Target, a carrier domain-containing protein: MTRAGTPGRQRKERLAMEQQAVPSSAPVSLVQEISALWGECLGGREVGAEDDFFALGGNSLTGIKIIERVSQDYGVQLSVRDFYLAGTPTRVAELIEQGRAGT

Starting design, a 91-residue minibinder: NNKKLSKKEKKEEERKERLEFYQFFLMDELNKVRKKFKKGRKKGLPTESEIEKAFSKAFNKVRKKMNKEDQKVFLKGFRKMFEEFQELVLQ

The predicted pose of the binder on its target:
Amino acid sequence: MTRAGTPGRQRKERLAMEQQAVPSSAPVSLVQEISALWGECLGGREVGAEDDFFALGGNSLTGIKIIERVSQDYGVQLSVRDFYLAGTPTRVAELIEQGRAGT
Amino acid sequence: NNKKLSKKEKKEEERKERLEFYQFFLMDELNKVRKKFKKGRKKGLPTESEIEKAFSKAFNKVRKKMNKEDQKVFLKGFRKMFEEFQELVLQ
Repeated sequence: MTRAGTPGRQRKERLAMEQQAVPSSAPVSLVQEISALWGECLGGREVGAEDDFFALGGNSLTGIKIIERVSQDYGVQLSVRDFYLAGTPTRVAELIEQGRAGT
Repeated sequence: NNKKLSKKEKKEEERKERLEFYQFFLMDELNKVRKKFKKGRKKGLPTESEIEKAFSKAFNKVRKKMNKEDQKVFLKGFRKMFEEFQELVLQ
């Protein structure tokens, strides 16, 4: 396992690939809702379903805002690690669906 | 995509990737603090001083892992990030 010297994006992408074994189950409407939430938190930017949070200029406070809004709106508490590894509205929507199925 | 990055461009890309990871680390530390304050709301809202102490502790834990140039950039954001964090805690 070669984690030493791996840039943060490459590490994030490798870890995200490890999570791809989890089936995608998010409805398109939820993905669109999460994309809109991202855009709202990023100052009104347009956000695509596959746009990476940090590539869009997201920071720690914006990430926490999204996690809290997801908790409020969907009743799902995302960990910071899961949010970071998800990276995109599509992946976050999938996490929300998985969390709602367990509630 | 550029296969042939200059030494300067490669160094800048590495810096950006380091800063991204520091943002994740800070997010994790601050979310722990935020949850602690939210849980404590049964006892009343925290004061600005209490929030600033906890924020400063988390902020400096991340800062101390950075090289001098990264710290300089990170420190410039202290006040704005604290104000945003305070809003999150008090909402």

The site is mostly helical. The target presents a hydrophobic surface made of Phe54, Leu61, Ile64, Val80, Phe83 and Tyr84, with polar groups at Asn59, Ser60, Lys65, Glu68 and Arg81. The starting binder lays helix 1 across this surface, while its helix 3 meets target Leu61 and Ile64. All structures and effects on binding described here are computed rather than measured. Each round mutates the working design, meaning the best binder so far.

Round 1 changes methionine 81 to leucine and leucine 88 to tyrosine, and predicted recognition of the target is better. Binder Leu88 rests only on target Ile64, whereas Tyr88 also reaches Leu61 and Lys65 and hydrogen bonds to Glu68. Binder Leu81 only grazes target Leu61, against which the methionine packs. The tyrosine, with a ring for packing and a hydroxyl for the acid, is the likelier contributor, but neither mutation is tested alone. Both are carried forward.

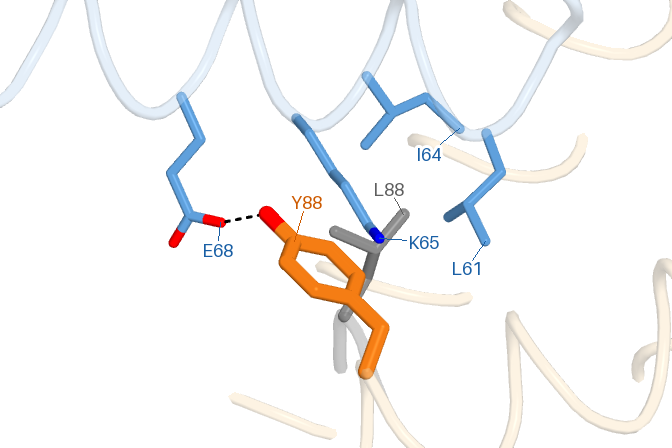
Leucine 88 to tyrosine, with the old side chain in gray, the new one in orange, and target Leu61, Ile64, Lys65 and Glu68 in blue. Only one of the repeated predictions is pictured each time, with dashes for its possible hydrogen bonds; the discussion ignores those that don't recur across predictions.

Round 2, phenylalanine 24 to leucine, is predicted to leave a poorer binder than the working design. The phenylalanine lies against target Val80, Arg81 and Tyr84, and leucine loses Arg81. A broad ring probably spans this patch better than a smaller, branched side chain, so the binder keeps Phe24.

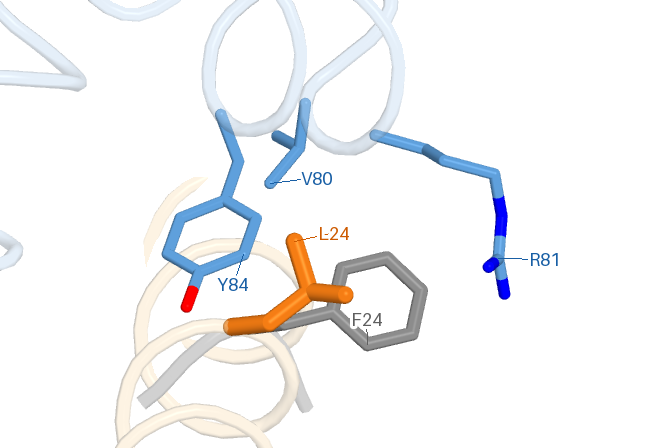
Phenylalanine 24 to leucine, beside target Val80, Arg81 and Tyr84.

Round 3 pairs leucine 26 to proline with tyrosine 88 to phenylalanine, and modelled binding falls far below the working design's. The variant cannot be placed reliably on the target, so its contacts are unknown. Proline may distort helix 1 where binder Leu26 meets target Ser60, and phenylalanine lacks the hydroxyl that bonds to target Glu68.

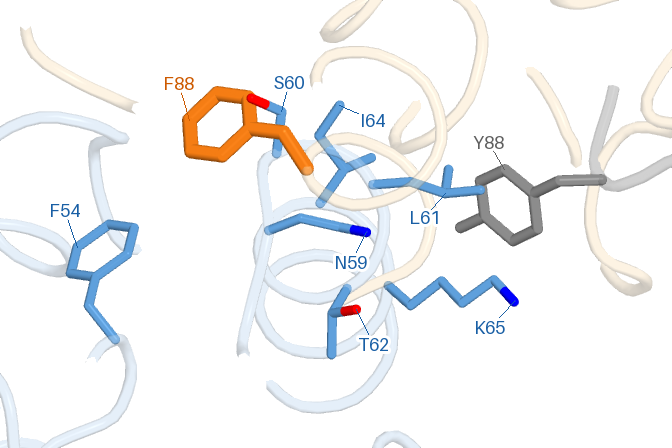
Tyrosine 88 to phenylalanine, with target residues including Leu61, Ile64 and Lys65.

In round 4, with glutamate 17 to proline, methionine 27 to phenylalanine and leucine 81 to alanine installed, the binder is expected to prove far inferior. No dependable binding geometry emerges. Binder Met27 normally sits among target Ser60, Gly63, Ile64, Val80 and Phe83, where a rigid ring may not fit. The proline also removes a salt bridge to target Arg9 and could strain the helix.

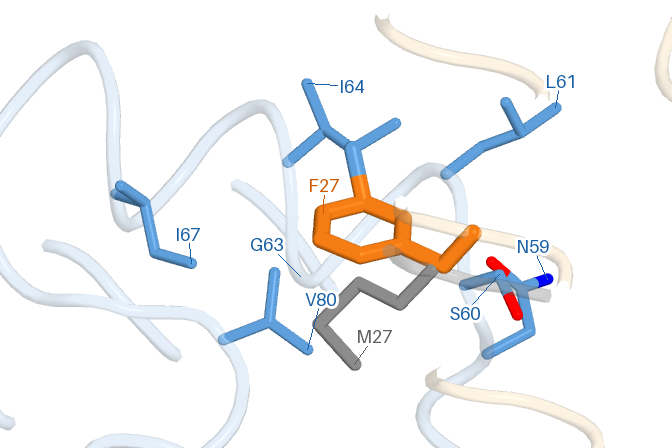
Methionine 27 to phenylalanine, near target Ser60, Gly63, Ile64 and Val80.

Round 5 takes methionine 27 to valine and arginine 34 to methionine, and predicted binding worsens sharply. The arrangement of the complex is uncertain. Valine may be too short for the space that binder Met27 fills, and an uncharged residue at position 34 cannot keep the salt bridge to target Glu68.

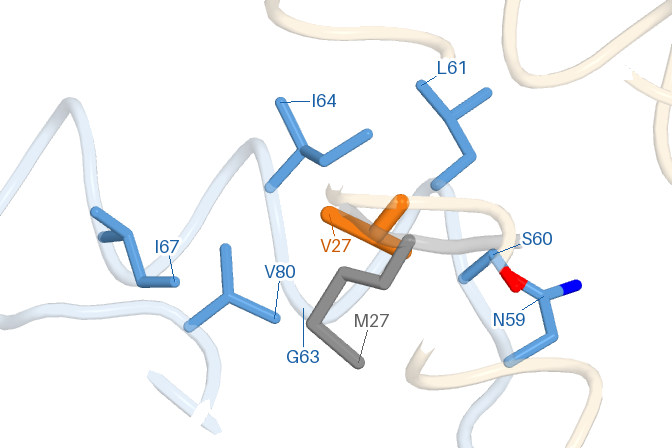
Methionine 27 to valine, with target Ser60, Gly63, Ile64 and Val80.

The round 6 variant, glutamate 20 to aspartate with asparagine 31 to valine, is expected to bind more weakly than the working design. Binder Asp20 stays on target Phe54 and escapes the like charge of target Asp52, but loses a salt bridge to target Lys12. Valine touches target Ile64 and Val80 just as asparagine does. The shorter acid or valine's modest helix propensity could be responsible.

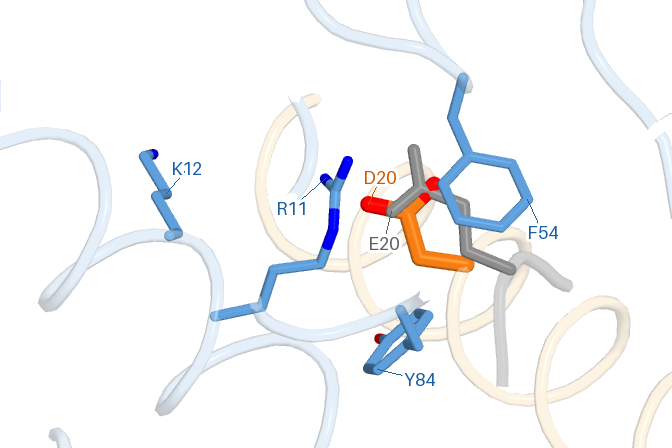
Glutamate 20 to aspartate, with target Arg11, Lys12, Phe54 and Tyr84.

Round 7 combines glutamine 23 to methionine with phenylalanine 24 to proline, and computed recognition of the target is much poorer. There is no trustworthy complex to inspect. Binder Gln23 packs against target Phe54 and Asn59 and hydrogen bonds to both the backbone and side chain of Ser60, a role methionine cannot reproduce. Proline, meanwhile, removes an interface ring and may kink helix 1.

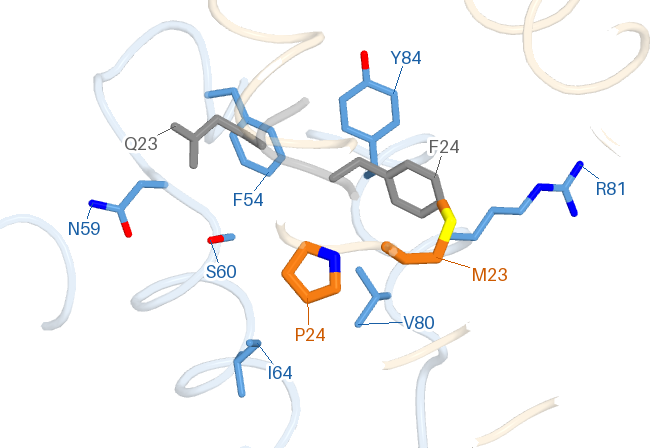
Glutamine 23 to methionine and phenylalanine 24 to proline, with target Phe54, Asn59, Ser60, Val80, Arg81 and Tyr84.

In round 8, glutamate 17 to alanine and leucine 81 to arginine are predicted to make a much poorer binder. Its position on the target is unresolved. Alanine gives up the salt bridge to target Arg9, while arginine brings a bulky charge near hydrophobic target Leu61. Either could do the damage.

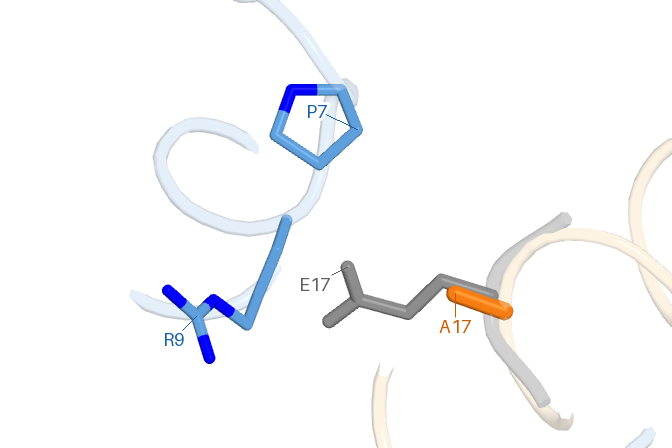
Glutamate 17 to alanine, beside target Pro7 and Arg9.

Round 9 introduces phenylalanine 21 to tryptophan and phenylalanine 85 to arginine, and the variant badly underperforms the working design in predicted binding. It settles into no clear placement. The original rings only brush target Tyr84 and Leu61, respectively, so their contacts explain little. They may instead support the packing of the binder's own helices.

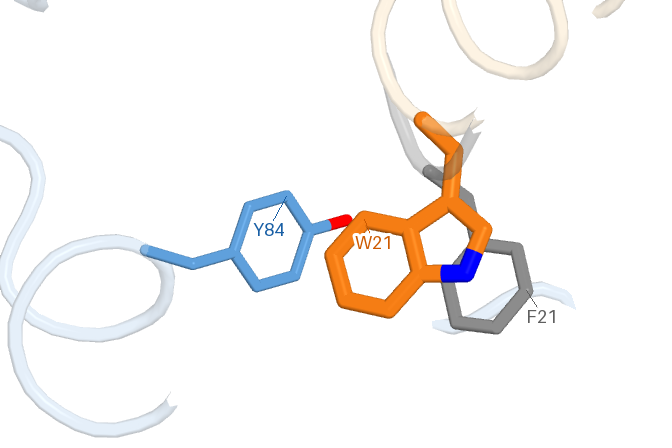
Phenylalanine 21 to tryptophan, beside target Tyr84.

With glutamate 17 to methionine and leucine 26 to arginine, round 10 is expected to yield a greatly inferior binder. The new contacts cannot be read with confidence. The pairing with target Arg9 is again removed, and a long, charged side chain may sit poorly where binder Leu26 rests against target Ser60.

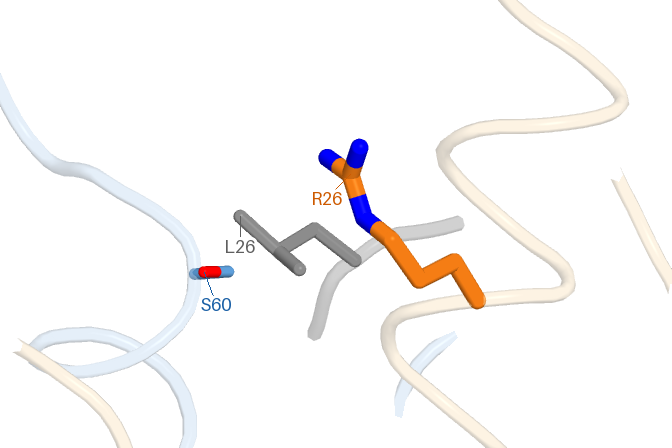
Leucine 26 to arginine, beside target Ser60.

Round 11 brings methionine 27 to leucine, leucine 30 to histidine and lysine 38 to methionine, and modelled binding worsens greatly. The variant has no reliable docked structure. Branched leucine may fit the centre of the site less well than flexible methionine, histidine adds polarity near target Ile64, and position 38 loses the charge that pairs with target Glu68. These effects cannot be separated.

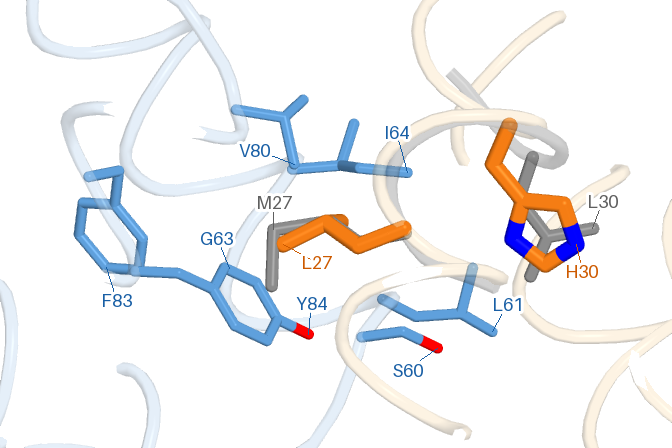
Methionine 27 to leucine and leucine 30 to histidine, with target Ser60, Leu61, Ile64, Val80 and Phe83.

The round 12 variant, phenylalanine 24 to aspartate, is predicted to show far weaker binding than the working design. Although its placement is uncertain, the loss belongs to one mutation. A small acid presumably cannot replace the ring's packing against target Val80, Arg81 and Tyr84, even with that arginine available as a charge partner. This fits the milder loss with leucine, which is at least hydrophobic.

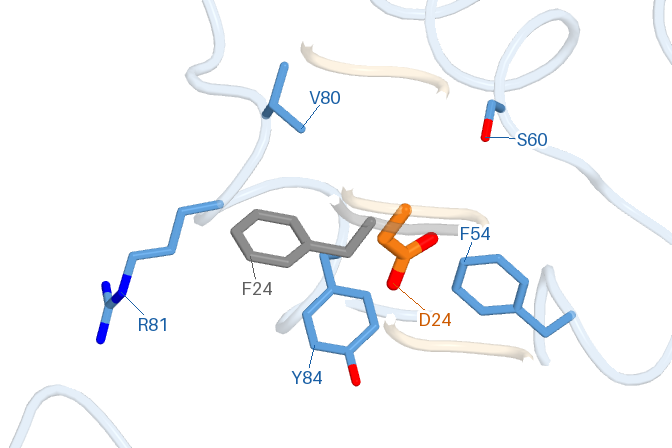
Phenylalanine 24 to aspartate, with target residues including Val80, Arg81 and Tyr84.

Round 13 changes phenylalanine 21 to tyrosine, leucine 30 to valine and tyrosine 88 to valine, and predicted recognition is far poorer. Binder positions 21 and 30 make only glancing contacts before and after. Binder Val88 retains target Lys65 but loses Leu61, Ile64 and the hydrogen bond to Glu68. That is the most visible candidate for the decline, and new packing by binder Glu84 and Phe85 against target Leu61 does not appear to compensate.

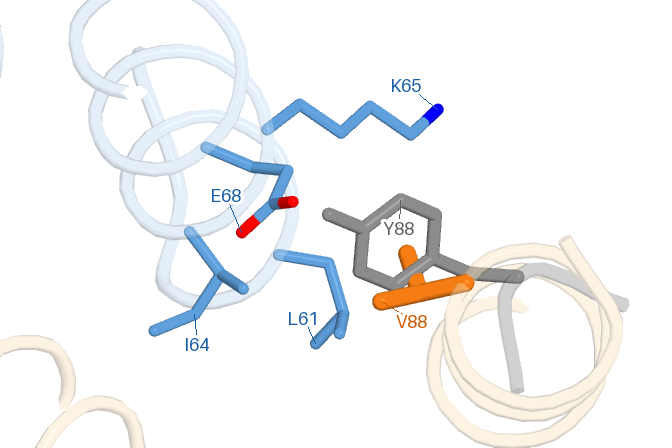
Tyrosine 88 to valine, with target Leu61, Ile64, Lys65 and Glu68.

Round 14, glutamate 52 to tyrosine, is predicted to give a better binder than the working design. This binder position lies on helix 2 and has no persistent contact with the target as either residue. Elsewhere, binder Glu20 loses its salt bridge to target Lys12. The contacts do not explain the gain, but Tyr52 joins the working design.

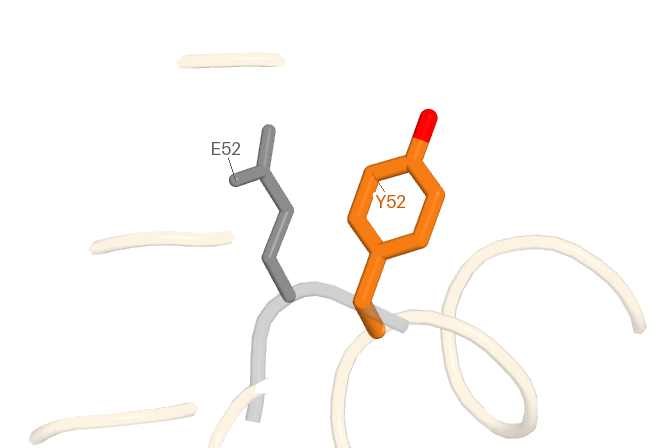
Glutamate 52 to tyrosine, with no target residue close enough to draw.

In round 15, tyrosine 88 to tryptophan leaves computed binding far behind the working design's. Tryptophan packs against target Leu61, Ile64, Lys65 and Glu68, but does not make the tyrosine's hydrogen bond to Glu68. Broader contact seems a poor substitute for a well-placed hydroxyl, which leucine, phenylalanine and valine also lack. The binder keeps Tyr88.

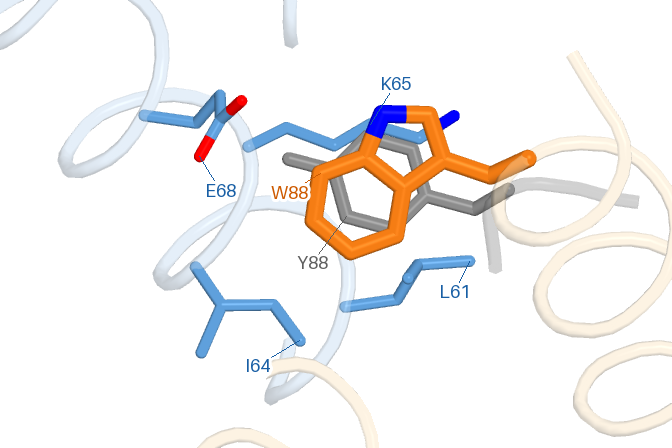
Tyrosine 88 to tryptophan, with target Leu61, Ile64, Lys65 and Glu68.

Round 16 installs asparagine 2 to phenylalanine, glutamate 20 to asparagine and arginine 79 to lysine, and the binder is expected to prove inferior. Binder positions 2 and 79 have no lasting target contact in either form. In the working design, Glu20 now forms a salt bridge with target Arg11. Asparagine keeps the packing against target Phe54 but loses that bridge, a plausible cost.

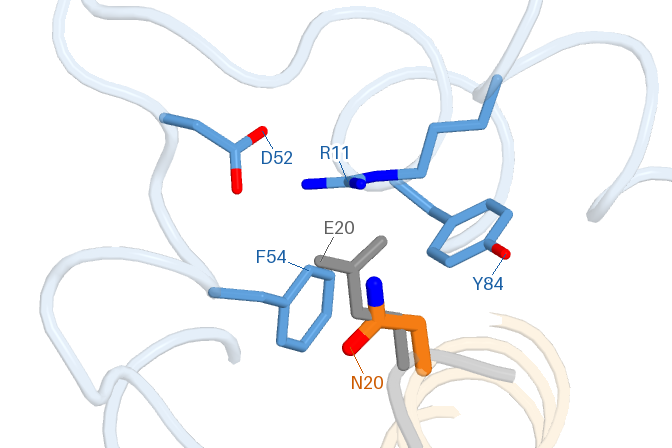
Glutamate 20 to asparagine, with target Arg11, Asp52, Phe54 and Tyr84.

Round 17 repeats glutamate 20 to asparagine, this time with aspartate 28 to glutamate, and predicted binding worsens. Binder Glu28 packs against target Val80, which the aspartate only skims, but the bridge to target Arg11 is again missing. Every replacement of binder Glu20 occurs in a poorer variant, which suggests a preference for glutamate despite nearby target Asp52, although none is tested alone.

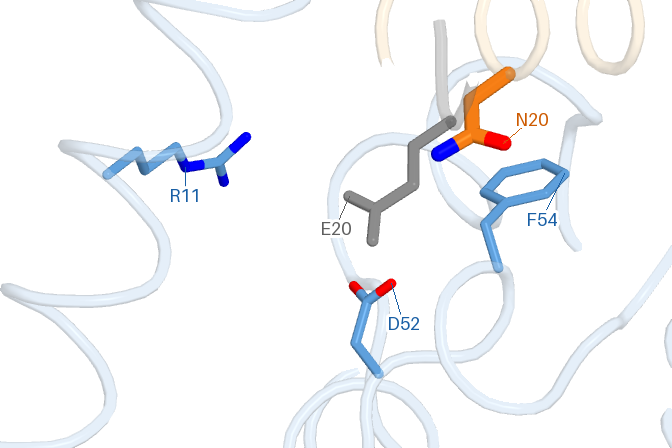
Glutamate 20 to asparagine, beside target Arg11, Asp52 and Phe54.

The round 18 variant carries phenylalanine 24 to tyrosine, asparagine 31 to leucine and glutamate 84 to aspartate, and is expected to bind more strongly than the working design. Binder Tyr24 preserves the ring's contacts with target Val80, Arg81 and Tyr84. Binder Leu31 offers a nonpolar surface to target Ile64 and Val80 and newly reaches Glu68, while binder position 84 still only grazes target Leu61.

Nearby, binder Asp28 and Tyr88 gain packing against target Val80 and Glu68, respectively. Binder Met27 loses target Ile64, and binder Lys38 loses its salt bridge to target Glu68. A better hydrophobic match at position 31 is a reasonable explanation, but the gain belongs to the set, and all three mutations are kept.

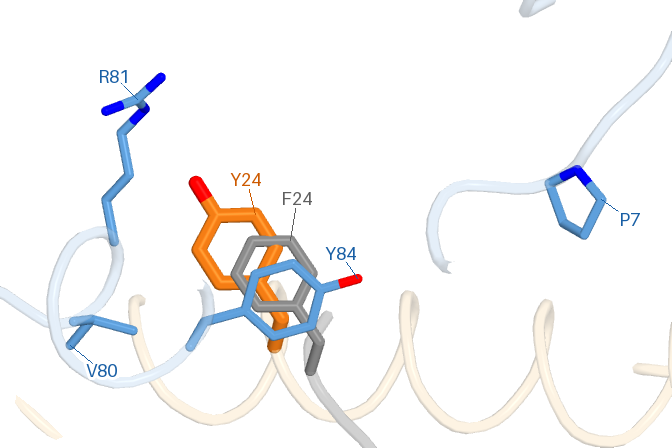
Phenylalanine 24 to tyrosine, with target Pro7, Val80, Arg81 and Tyr84.

Round 19 tests aspartate 28 to glutamate alone, and predicted recognition of the target is about the same. Either acid rests against target Val80, and binder Gln23 loses one hydrogen bond to target Ser60. The extra length brings no apparent benefit, so the working design retains Asp28.

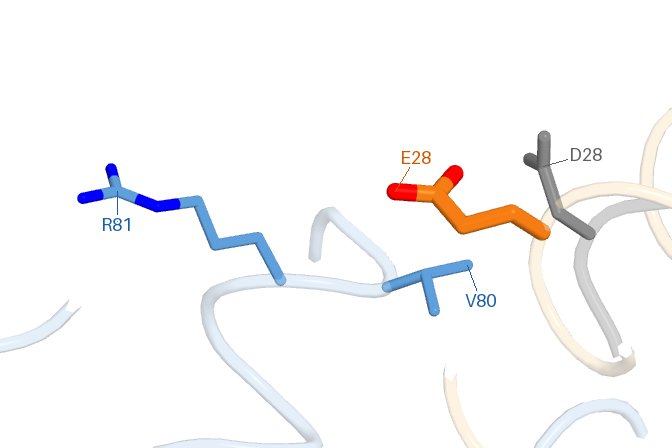
Aspartate 28 to glutamate, beside target Val80 and Arg81.

The best design overall is the one from round 18, with far better predicted binding than the start. It carries phenylalanine 24 to tyrosine, asparagine 31 to leucine, glutamate 52 to tyrosine, methionine 81 to leucine, glutamate 84 to aspartate and leucine 88 to tyrosine, and its interface is modelled with confidence.

Final design: NNKKLSKKEKKEEERKERLEFYQYFLMDELLKVRKKFKKGRKKGLPTESEIYKAFSKAFNKVRKKMNKEDQKVFLKGFRKLFEDFQEYVLQ

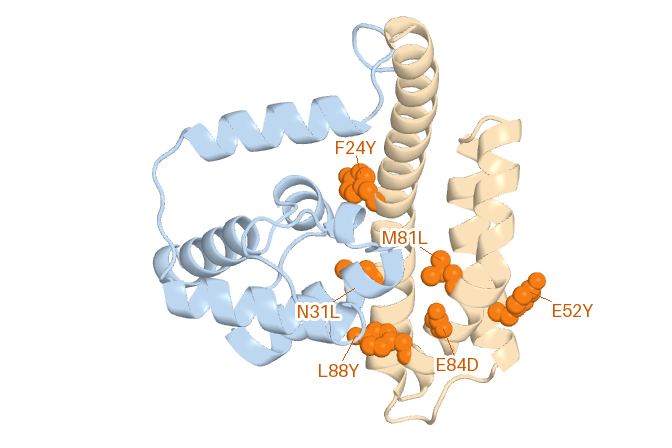
The final complex, with the target in pale blue, the binder in pale orange and side chains that differ from the start as orange spheres.

Against this target, the predictions favor a helix 1 that covers the hydrophobic surface and meets the polar groups around it. Binder position 24 does best with phenylalanine or tyrosine across target Val80, Arg81 and Tyr84. The favored binder also has flexible Met27 at the centre, Gln23 and Leu26 at target Ser60, Leu31 over target Ile64 and Val80, Glu20 on target Phe54, and Arg34 paired with target Glu68, though the evidence for these comes from combined mutations. On helix 3, the preferred residue is Tyr88, whose ring covers target Leu61 and Lys65 while its hydroxyl bonds to Glu68. Binder position 28 accepts either acid, and binder Tyr52 helps without an evident contact.

The predictions most clearly disfavor a nonaromatic side chain at binder position 24, especially an acid, and tryptophan at position 88. Less directly, they warn against proline in helix 1, replacing Met27, and arginine in place of the binder's hydrophobic residues at 26, 81 and 85.